# A nanobody against a bacterial stress-response A/B barrel protein

A lysine on one of the target's helices stood out in this binding site, because the binder's loop held it through backbone hydrogen bonds, without pairing it with an acid. The target was a bacterial stress-response A/B barrel domain-containing protein, and the binder was a nanobody of 115 residues. However plausible, the structures and binding effects described here were computed, not measured.

Target sequence: MRTLFHPLAATIWKNINRFVTNWKVFMPIRHLVLLRFKDAATAEQRQHLEQEFSALQSKISAVQSLEWGTNNSPEGLAKGFTHCFNLTFADEAARARYLPHPAHLAFVDILKPALDDVLVLDYAV

Starting nanobody: QLQLVESGGGLVQAGGSMRLSCAASRNIGNLVAGWHRQAPGKQRELVAKIFSDTATYADSVKGRFTISRDNTKNTVYLQMNSLKVEDTAVYYCAASFALGLYSYWGQGTQVTVSS

Co-folded model of the target and the binder:
């Protein structure tokens, strides 16, 4: 008694494997930056930095999207972090163009003196 | 930990050239590496930094200084051309993550430009 191998199953298997082997190359990257400002950082300084961080999207083509906000969680678990910036890159190569980009490095130079701490998490979507 | 050791400083005449080297104790390709300088009585200032293929320079040194790195030797260089007396300072190698608040520093090397 011979079992028939269904030709559709082989086609599906080939398509699944091709899709799986390409995942690493094209997986979007979420880049989350949480900021805790020094007490000495004034509201005007914080507002300026918000504007300059948001402007990176127009200055750096690798930034696919950028959104941000200030903490409004009622649970009291923010540990003094007040701001979250959420960037999306199309893939790891786009992130690799963003991180050393001159506009990003210039922004980091004005950001870091105002910070008490920073937390960064990246993940693939 | 990371250790940074500068070398190549010394005395040079104005208009001359000098190359500084910074040897790192491990690979620093994922860090922003840079050179800072401090002249007598002045605050330490950024001279140049490099991350991946991107270099940036202070306005006072643009066109005269070049930062580069050799990742196979864990070494960062500062080529200084057309030196001026005002370039006289202690030069420090530094490295940090781009958003990192802590920097690793070398001990410094003296550069003296005589007229």
């Amino acid at each position: 008694m011979r079992t028939l191998f269904h030709p559709l199953a082989a086609t599906i298997w080939k398509n699944i494997n091709r899709f799986v082997t390409n995942w690493k190359v094209f997986m979007p990257i979420r880049h989350l930056v949480l900021l805790r400002f020094k007490d000495a950082a004034t509201a005007e300084q914080r507002q300026h930095l918000e504007q300059e961080f948001s402007a990176l999207q127009s200055k750096i083509s690798a930034v696919q999207s950028l959104e941000w906000g200030t903490n409004n969680s009622p649970e009291g678990l923010a540990k003094g972090f007040t701001h979250c910036f959420n960037l999306t890159f199309a893939d790891e190569a786009a992130r690799a163009r963003y991180l050393p980009h001159p506009a990003h490095l210039a922004f980091v130079d004005i950001l870091k003196p105002a910070l008490d701490d920073v937390l960064v998490l990246d993940y693939a979507v | 930990q990371l250790q940074l050791v500068e070398s190549g400083g010394g005395l040079v005449q104005a208009g001359g050239s000098m190359r500084l080297s910074c040897a790192a104790s491990r690979n620093i390709g994922n860090l922003v590496a840079g050179w800072h300088r401090q002249a007598p009585g002045k605050q330490r200032e950024l001279v140049a930094k490099i991350f991946s293929d991107t270099a940036t320079y202070a306005d006072s040194v643009k066109g005269r200084f070049t930062i580069s790195r050799d990742n196979t030797k864990n070494t960062v260089y500062l080529q200084m051309n057309s030196l001026k007396v005002e370039d006289t300072a202690v030069y420090y190698c530094a490295a940090s993550f781009a958003l990192g608040l802590y920097s690793y520093w070398g001990q410094g090397t003296q550069v003296t430009v005589s007229s």

Positions are numbered sequentially along each chain, not by an antibody scheme. That lysine, target K112, bonded to the backbone of A98 and G100 in the binder's third loop, CDR3. Binder L99 lay against target V33 and V108, and binder L101 against target K112, L115 and D117.

In CDR2, binder K49 formed a salt bridge with target D109, while binder F51, S52 and T54 gathered around target P100. Each variant was made from the running best, initially this design.

## S to Y at position 52

Relative to the running best, S to Y at position 52 made the predicted interaction weaker. The serine had rested against target P100, and the tyrosine did the same. The larger ring thus gained no new partner, though the contacts did not show why it did worse. Serine stayed.

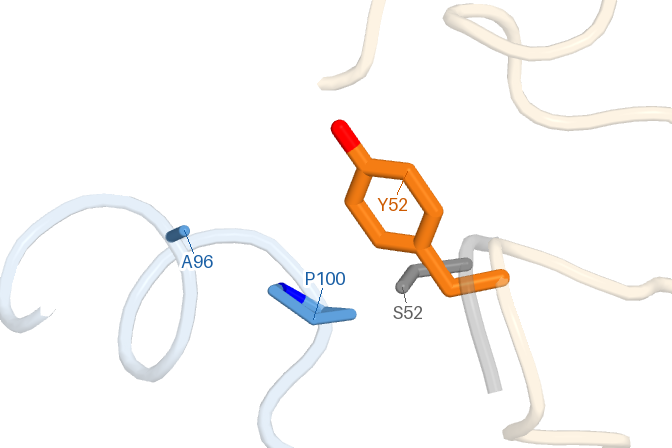
S to Y at position 52, with the old side chain gray, the new one orange, and target A96 and P100 blue. Here and below, any dashes link polar atoms that lie close in one sampled model; the discussion ignores those that don't recur across predictions.

## F to V at position 51 and F to E at position 97

Carrying F to V at position 51 and F to E at position 97, the binder was predicted to bind far worse than the running best. Binder F51 had covered target L99, P100 and L105, whereas binder F97 only grazed target K112. The variant could not be placed reliably and was dropped. Lost hydrophobic cover or the new charge could have been responsible.

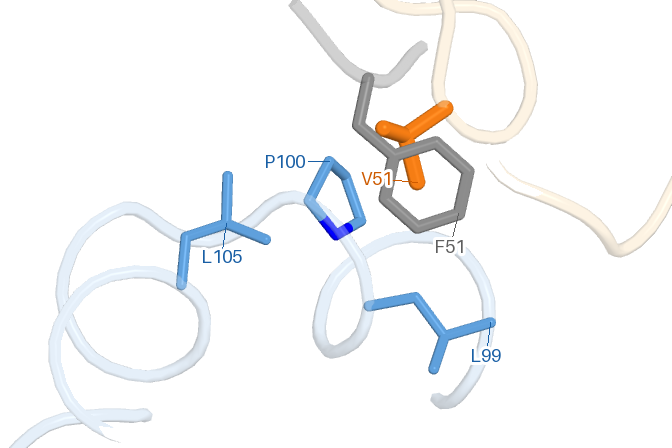
F to V at position 51, with target L99, P100 and L105.

## A to R at position 98

The sequence containing A to R at position 98 bound the target much more loosely in the prediction. The alanine's backbone had bonded to target K112, but no dependable pose emerged with arginine. A long, positive side chain may have been hard to fit so near the helix and its lysine. Alanine was kept.

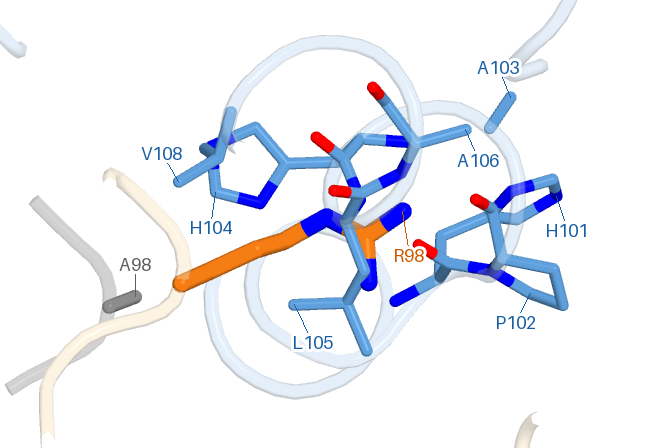
A to R at position 98, laid onto the earlier design's pose near target H104, L105 and V108.

## S to D at position 103

Following S to D at position 103, the target was expected to be bound far worse than by the running best. This CDR3 serine had no lasting target contact, and the variant's placement was uncertain, so contacts offered no explanation. The charge might have disturbed the loop's shape. Serine remained.

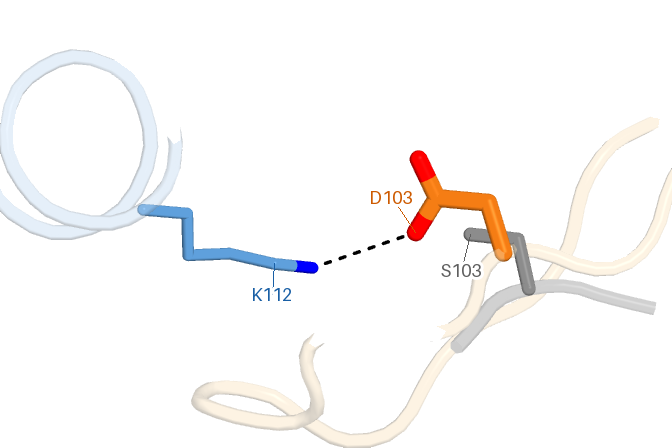
S to D at position 103, with target K112.

## T to I at position 54

For the variant with T to I at position 54, the modelled interface bound worse. Threonine had hydrogen-bonded to the backbone of target P100 and leaned on target P102. Isoleucine touched both prolines but lost the bond. Nonpolar contact apparently could not replace what the hydroxyl offered, and threonine stayed.

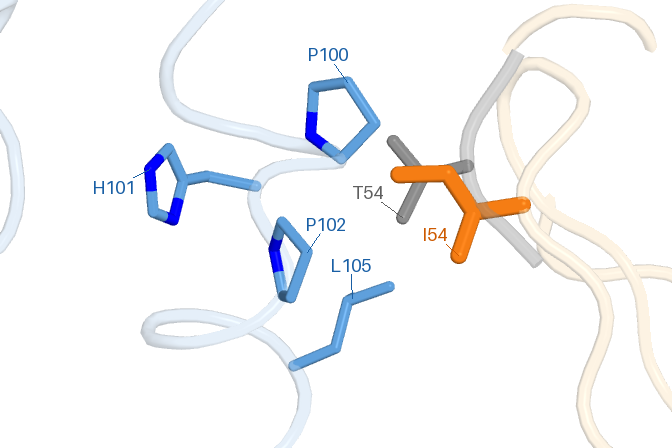
T to I at position 54, with target P100, H101, P102 and L105.

## F to L at position 51

Compared with the running best, F to L at position 51 weakened the computed interaction. Leucine still met target P100 and L105 but no longer reached target L99. This nonpolar patch seemed to suit the breadth of an aromatic ring better than a smaller branched chain, and phenylalanine was retained.

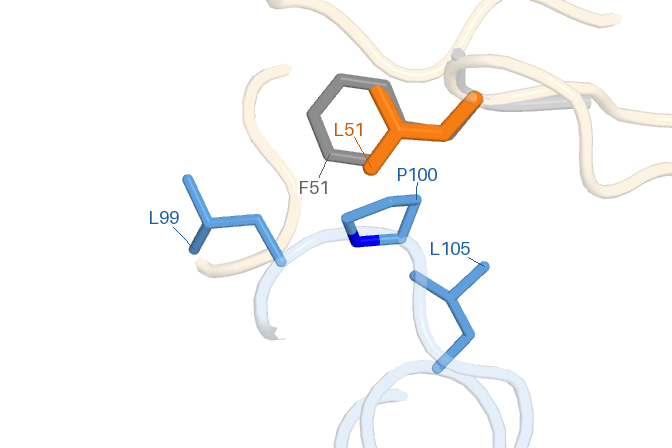
F to L at position 51, with target L99, P100 and L105.

## G to S at position 100

With G to S at position 100, the binder was predicted to bind better, and it became the running best. Serine kept glycine's backbone hydrogen bond to target K112 and added no contact. It may have restrained the loop, since glycine is unusually flexible, but the contacts did not explain the gain.

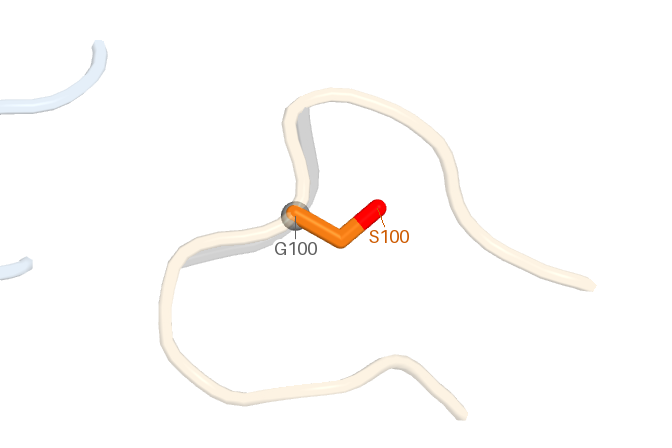
G to S at position 100, with no target residue close enough to draw.

## S to G at position 96

The sequence with S to G at position 96 was modelled as binding far more loosely. The serine had only brushed target K112, yet without it the binder found no convincing pose. Its role may have been to support CDR3, which glycine would leave more mobile. The change was discarded.

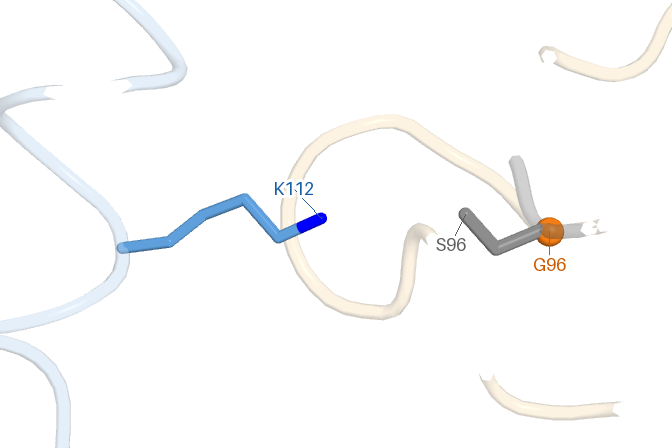
S to G at position 96, laid onto the earlier design's pose near target K112.

## F to G at position 97

After F to G at position 97, predicted binding was worse than for the running best. Both residues made only glancing contact with target K112, so the interface gave no clear reason. Extra loop flexibility was again a possibility, and phenylalanine was kept.

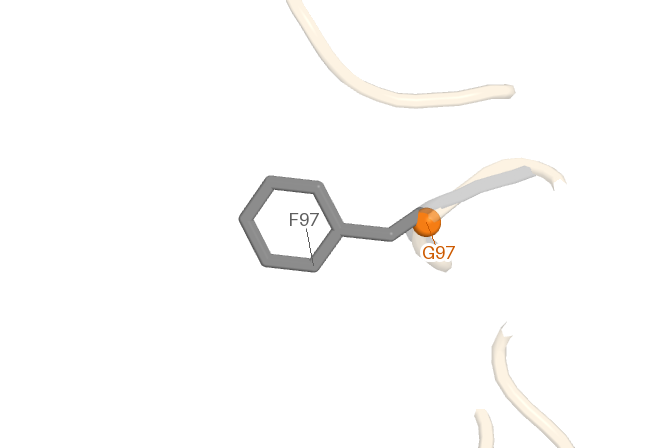
F to G at position 97, with no target residue within drawing range.

## T to K at position 56 and F to Y at position 97

For the variant combining T to K at position 56 and F to Y at position 97, the interface was predicted to bind better. The threonine had made no consistent contact, whereas the lysine formed a salt bridge with target D109, already the partner of binder K49. Tyrosine, like phenylalanine, merely skimmed target K112.

The charge pair was the more visible explanation, but neither change was tested alone, so the credit could not be assigned. Both were carried forward.

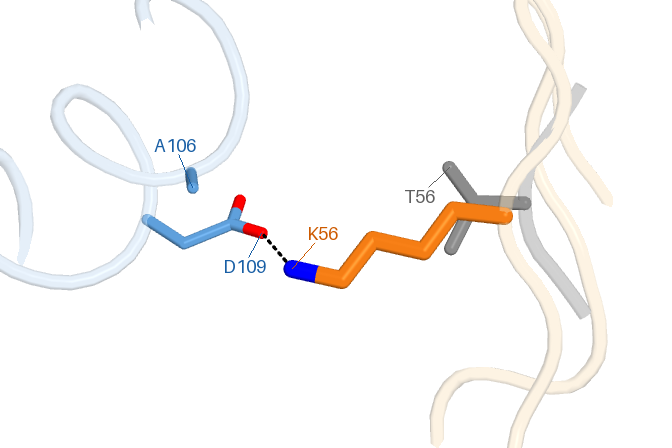
T to K at position 56, with target A106 and D109.

## L to V at position 99

Relative to the running best, L to V at position 99 made the predicted interaction much weaker. The binder's leucine had nestled against target V33 and V108, while valine gave no trustworthy pose. Valine is also hydrophobic but is shorter and branches nearer the backbone, which suggested that reach and shape mattered. Leucine stayed.

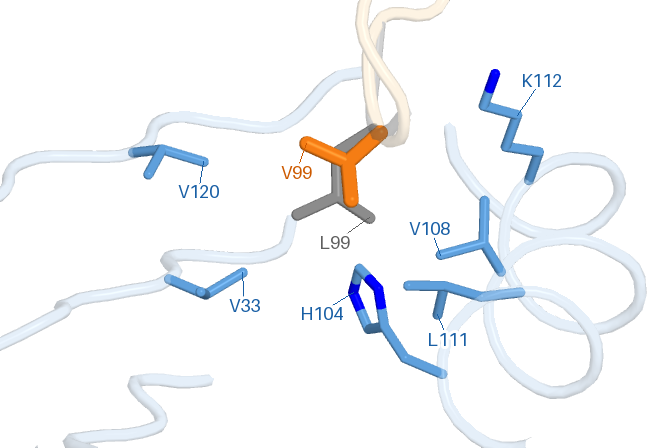
L to V at position 99, with target residues including V33, V108, L111 and V120.

## L to D at position 99

Carrying L to D at position 99, the binder was expected to bind far worse than the running best. Again it could not be positioned with confidence. Aspartate is shorter than leucine and would bring a charge to nonpolar target V33 and V108, probably a costly mismatch. The change was rejected.

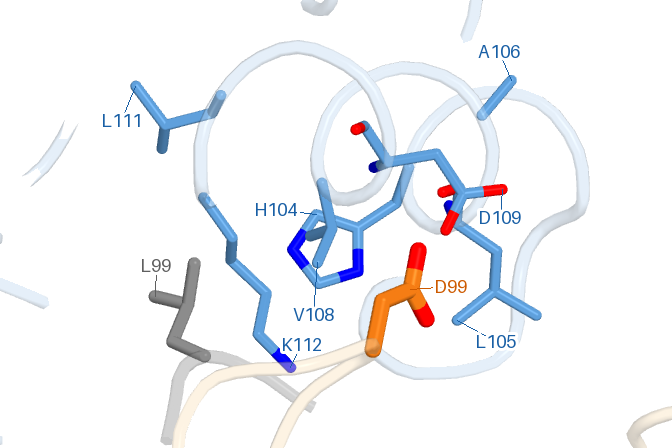
L to D at position 99, laid onto the earlier design's pose near target V108, L111 and K112.

## L to M at position 31

The sequence containing L to M at position 31 bound more tightly in the prediction and became the running best. Neither residue at this CDR1 position made steady contact with the target. The contacts left the gain unexplained, although methionine might have packed differently within the nanobody.

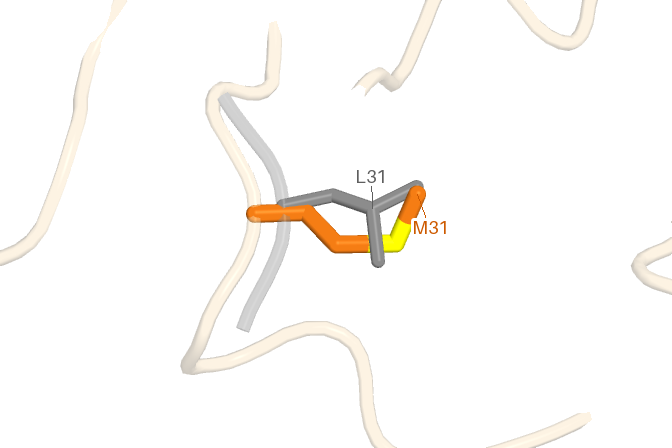
L to M at position 31, with no target residue near enough to show.

## A to D at position 98

Following A to D at position 98, the target was predicted to be bound far worse. The backbone bond to target K112 could not be assessed, because the pose was unreliable. With both arginine and aspartate faring badly, bulk or charge of either sign seemed the likely problem. Alanine remained.

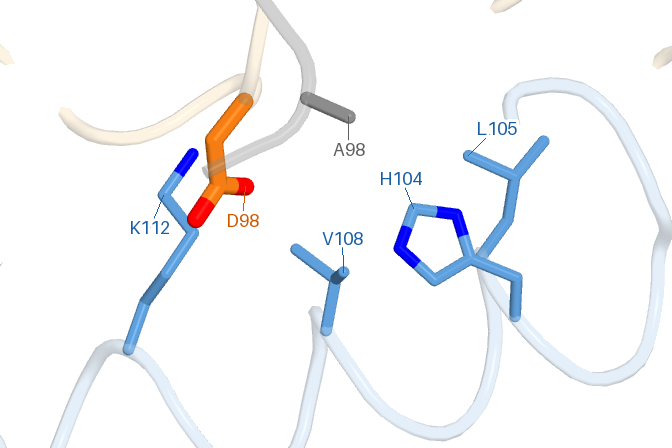
A to D at position 98, laid onto the earlier design's pose near target H104, L105, V108 and K112.

## V to L at position 32 and T to W at position 54

For the variant with V to L at position 32 and T to W at position 54, the computed interface bound worse. In CDR1, leucine lost valine's faint contact with target L105. Tryptophan lay against target P102 and L105, as threonine by then did, but lacked the hydrogen bond to target P100. That echoed the isoleucine result, though either change could have contributed. Neither was kept.

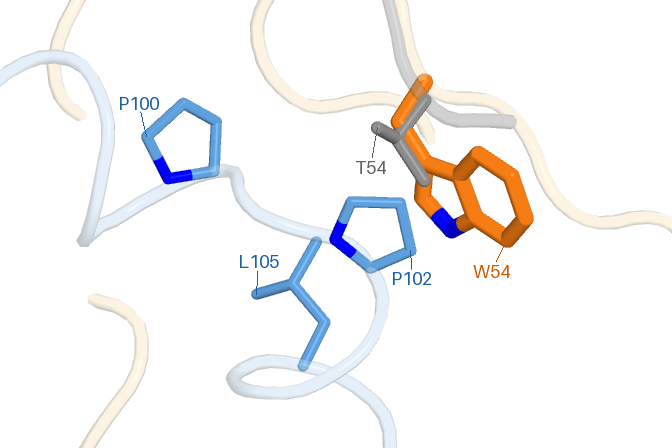
T to W at position 54, with target P100, P102 and L105.

## S to G at position 100

Against the running best, S to G at position 100 left the predicted interaction about the same. The backbone bond to target K112 persisted, and binder L101 gained contact with target V118. Serine stayed, but its earlier advantage did not reappear and may have depended on the surrounding sequence.

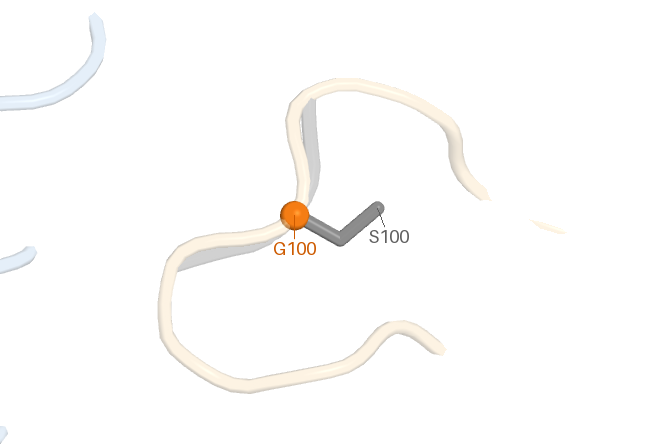
S to G at position 100, with no target residue close enough to draw.

## S to T at position 100 and L to F at position 101

Bearing S to T at position 100 and L to F at position 101, the binder was predicted to bind far worse. Serine's backbone had bonded to target K112, and leucine had fitted against target K112, L115 and D117. No reliable pose emerged. Both replacements added bulk, and either might have crowded the loop. Both were dropped.

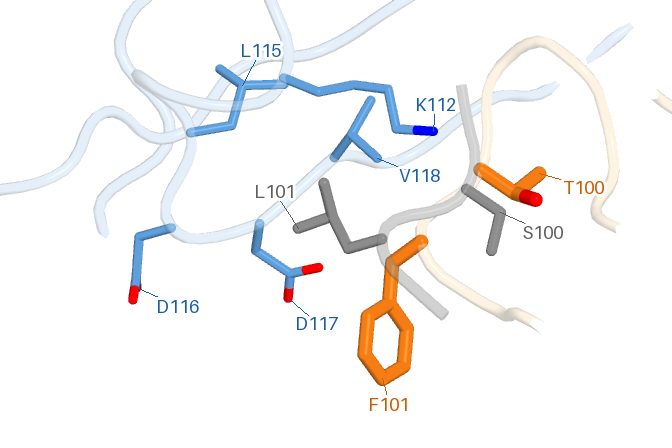
S to T at position 100 and L to F at position 101, laid onto the earlier design's pose near target K112, L115 and D117.

## A to T at position 55

The sequence containing A to T at position 55 was computed to bind more tightly, and the change was kept. Neither residue held a lasting target contact, so any effect was presumably indirect. Lying between binder T54 and K56, the threonine might have helped position those neighbours.

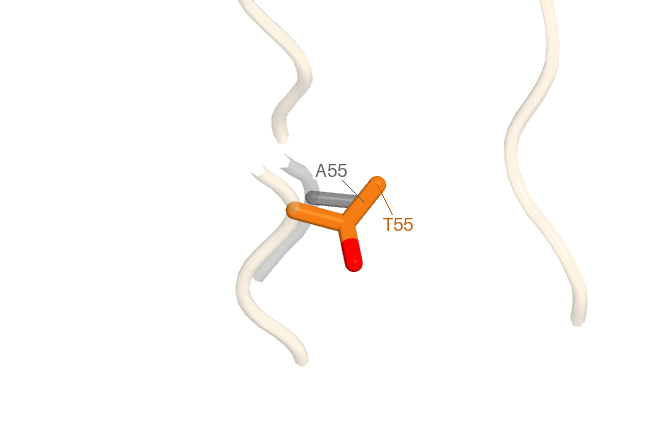
A to T at position 55, with no target residue within drawing range.

## The overall best design

This last variant was the overall best, with a confidently modelled interface and far better predicted binding than the start. It carried L to M at position 31, A to T at position 55, T to K at position 56, F to Y at position 97 and G to S at position 100.

Final nanobody: QLQLVESGGGLVQAGGSMRLSCAASRNIGNMVAGWHRQAPGKQRELVAKIFSDTTKYADSVKGRFTISRDNTKNTVYLQMNSLKVEDTAVYYCAASYALSLYSYWGQGTQVTVSS

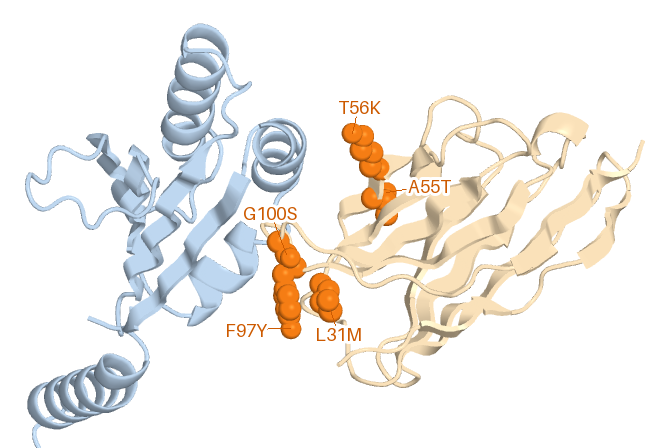
The whole final complex, with the target pale blue, the binder pale orange and side chains that differ from the start as orange spheres.

## What this target wants from a binder

In CDR2, the predictions favored an aromatic F51 across target L99, P100 and L105, a small S52 beside target P100, and T54 hydrogen-bonding to that proline's backbone. Binder K49 and K56 supplied positive charge for target D109, although K56 was only introduced together with Y97.

In CDR3, they favored a small A98, a leucine at 99 reaching target V33 and V108, and serine or glycine at 100, with the backbone at 98 and 100 engaging target K112. Binder L101 completed the packing against target K112, L115 and D117. Away from the contacts, binder M31 and T55 were favored for reasons that remained unclear.

The predictions argued against shrinking binder F51 or L99, placing a large ring at 52, giving up the hydrogen bond at 54, putting charge at 98 or aspartate at 99 or 103, introducing glycine at 96 or 97, and enlarging 100 and 101 together.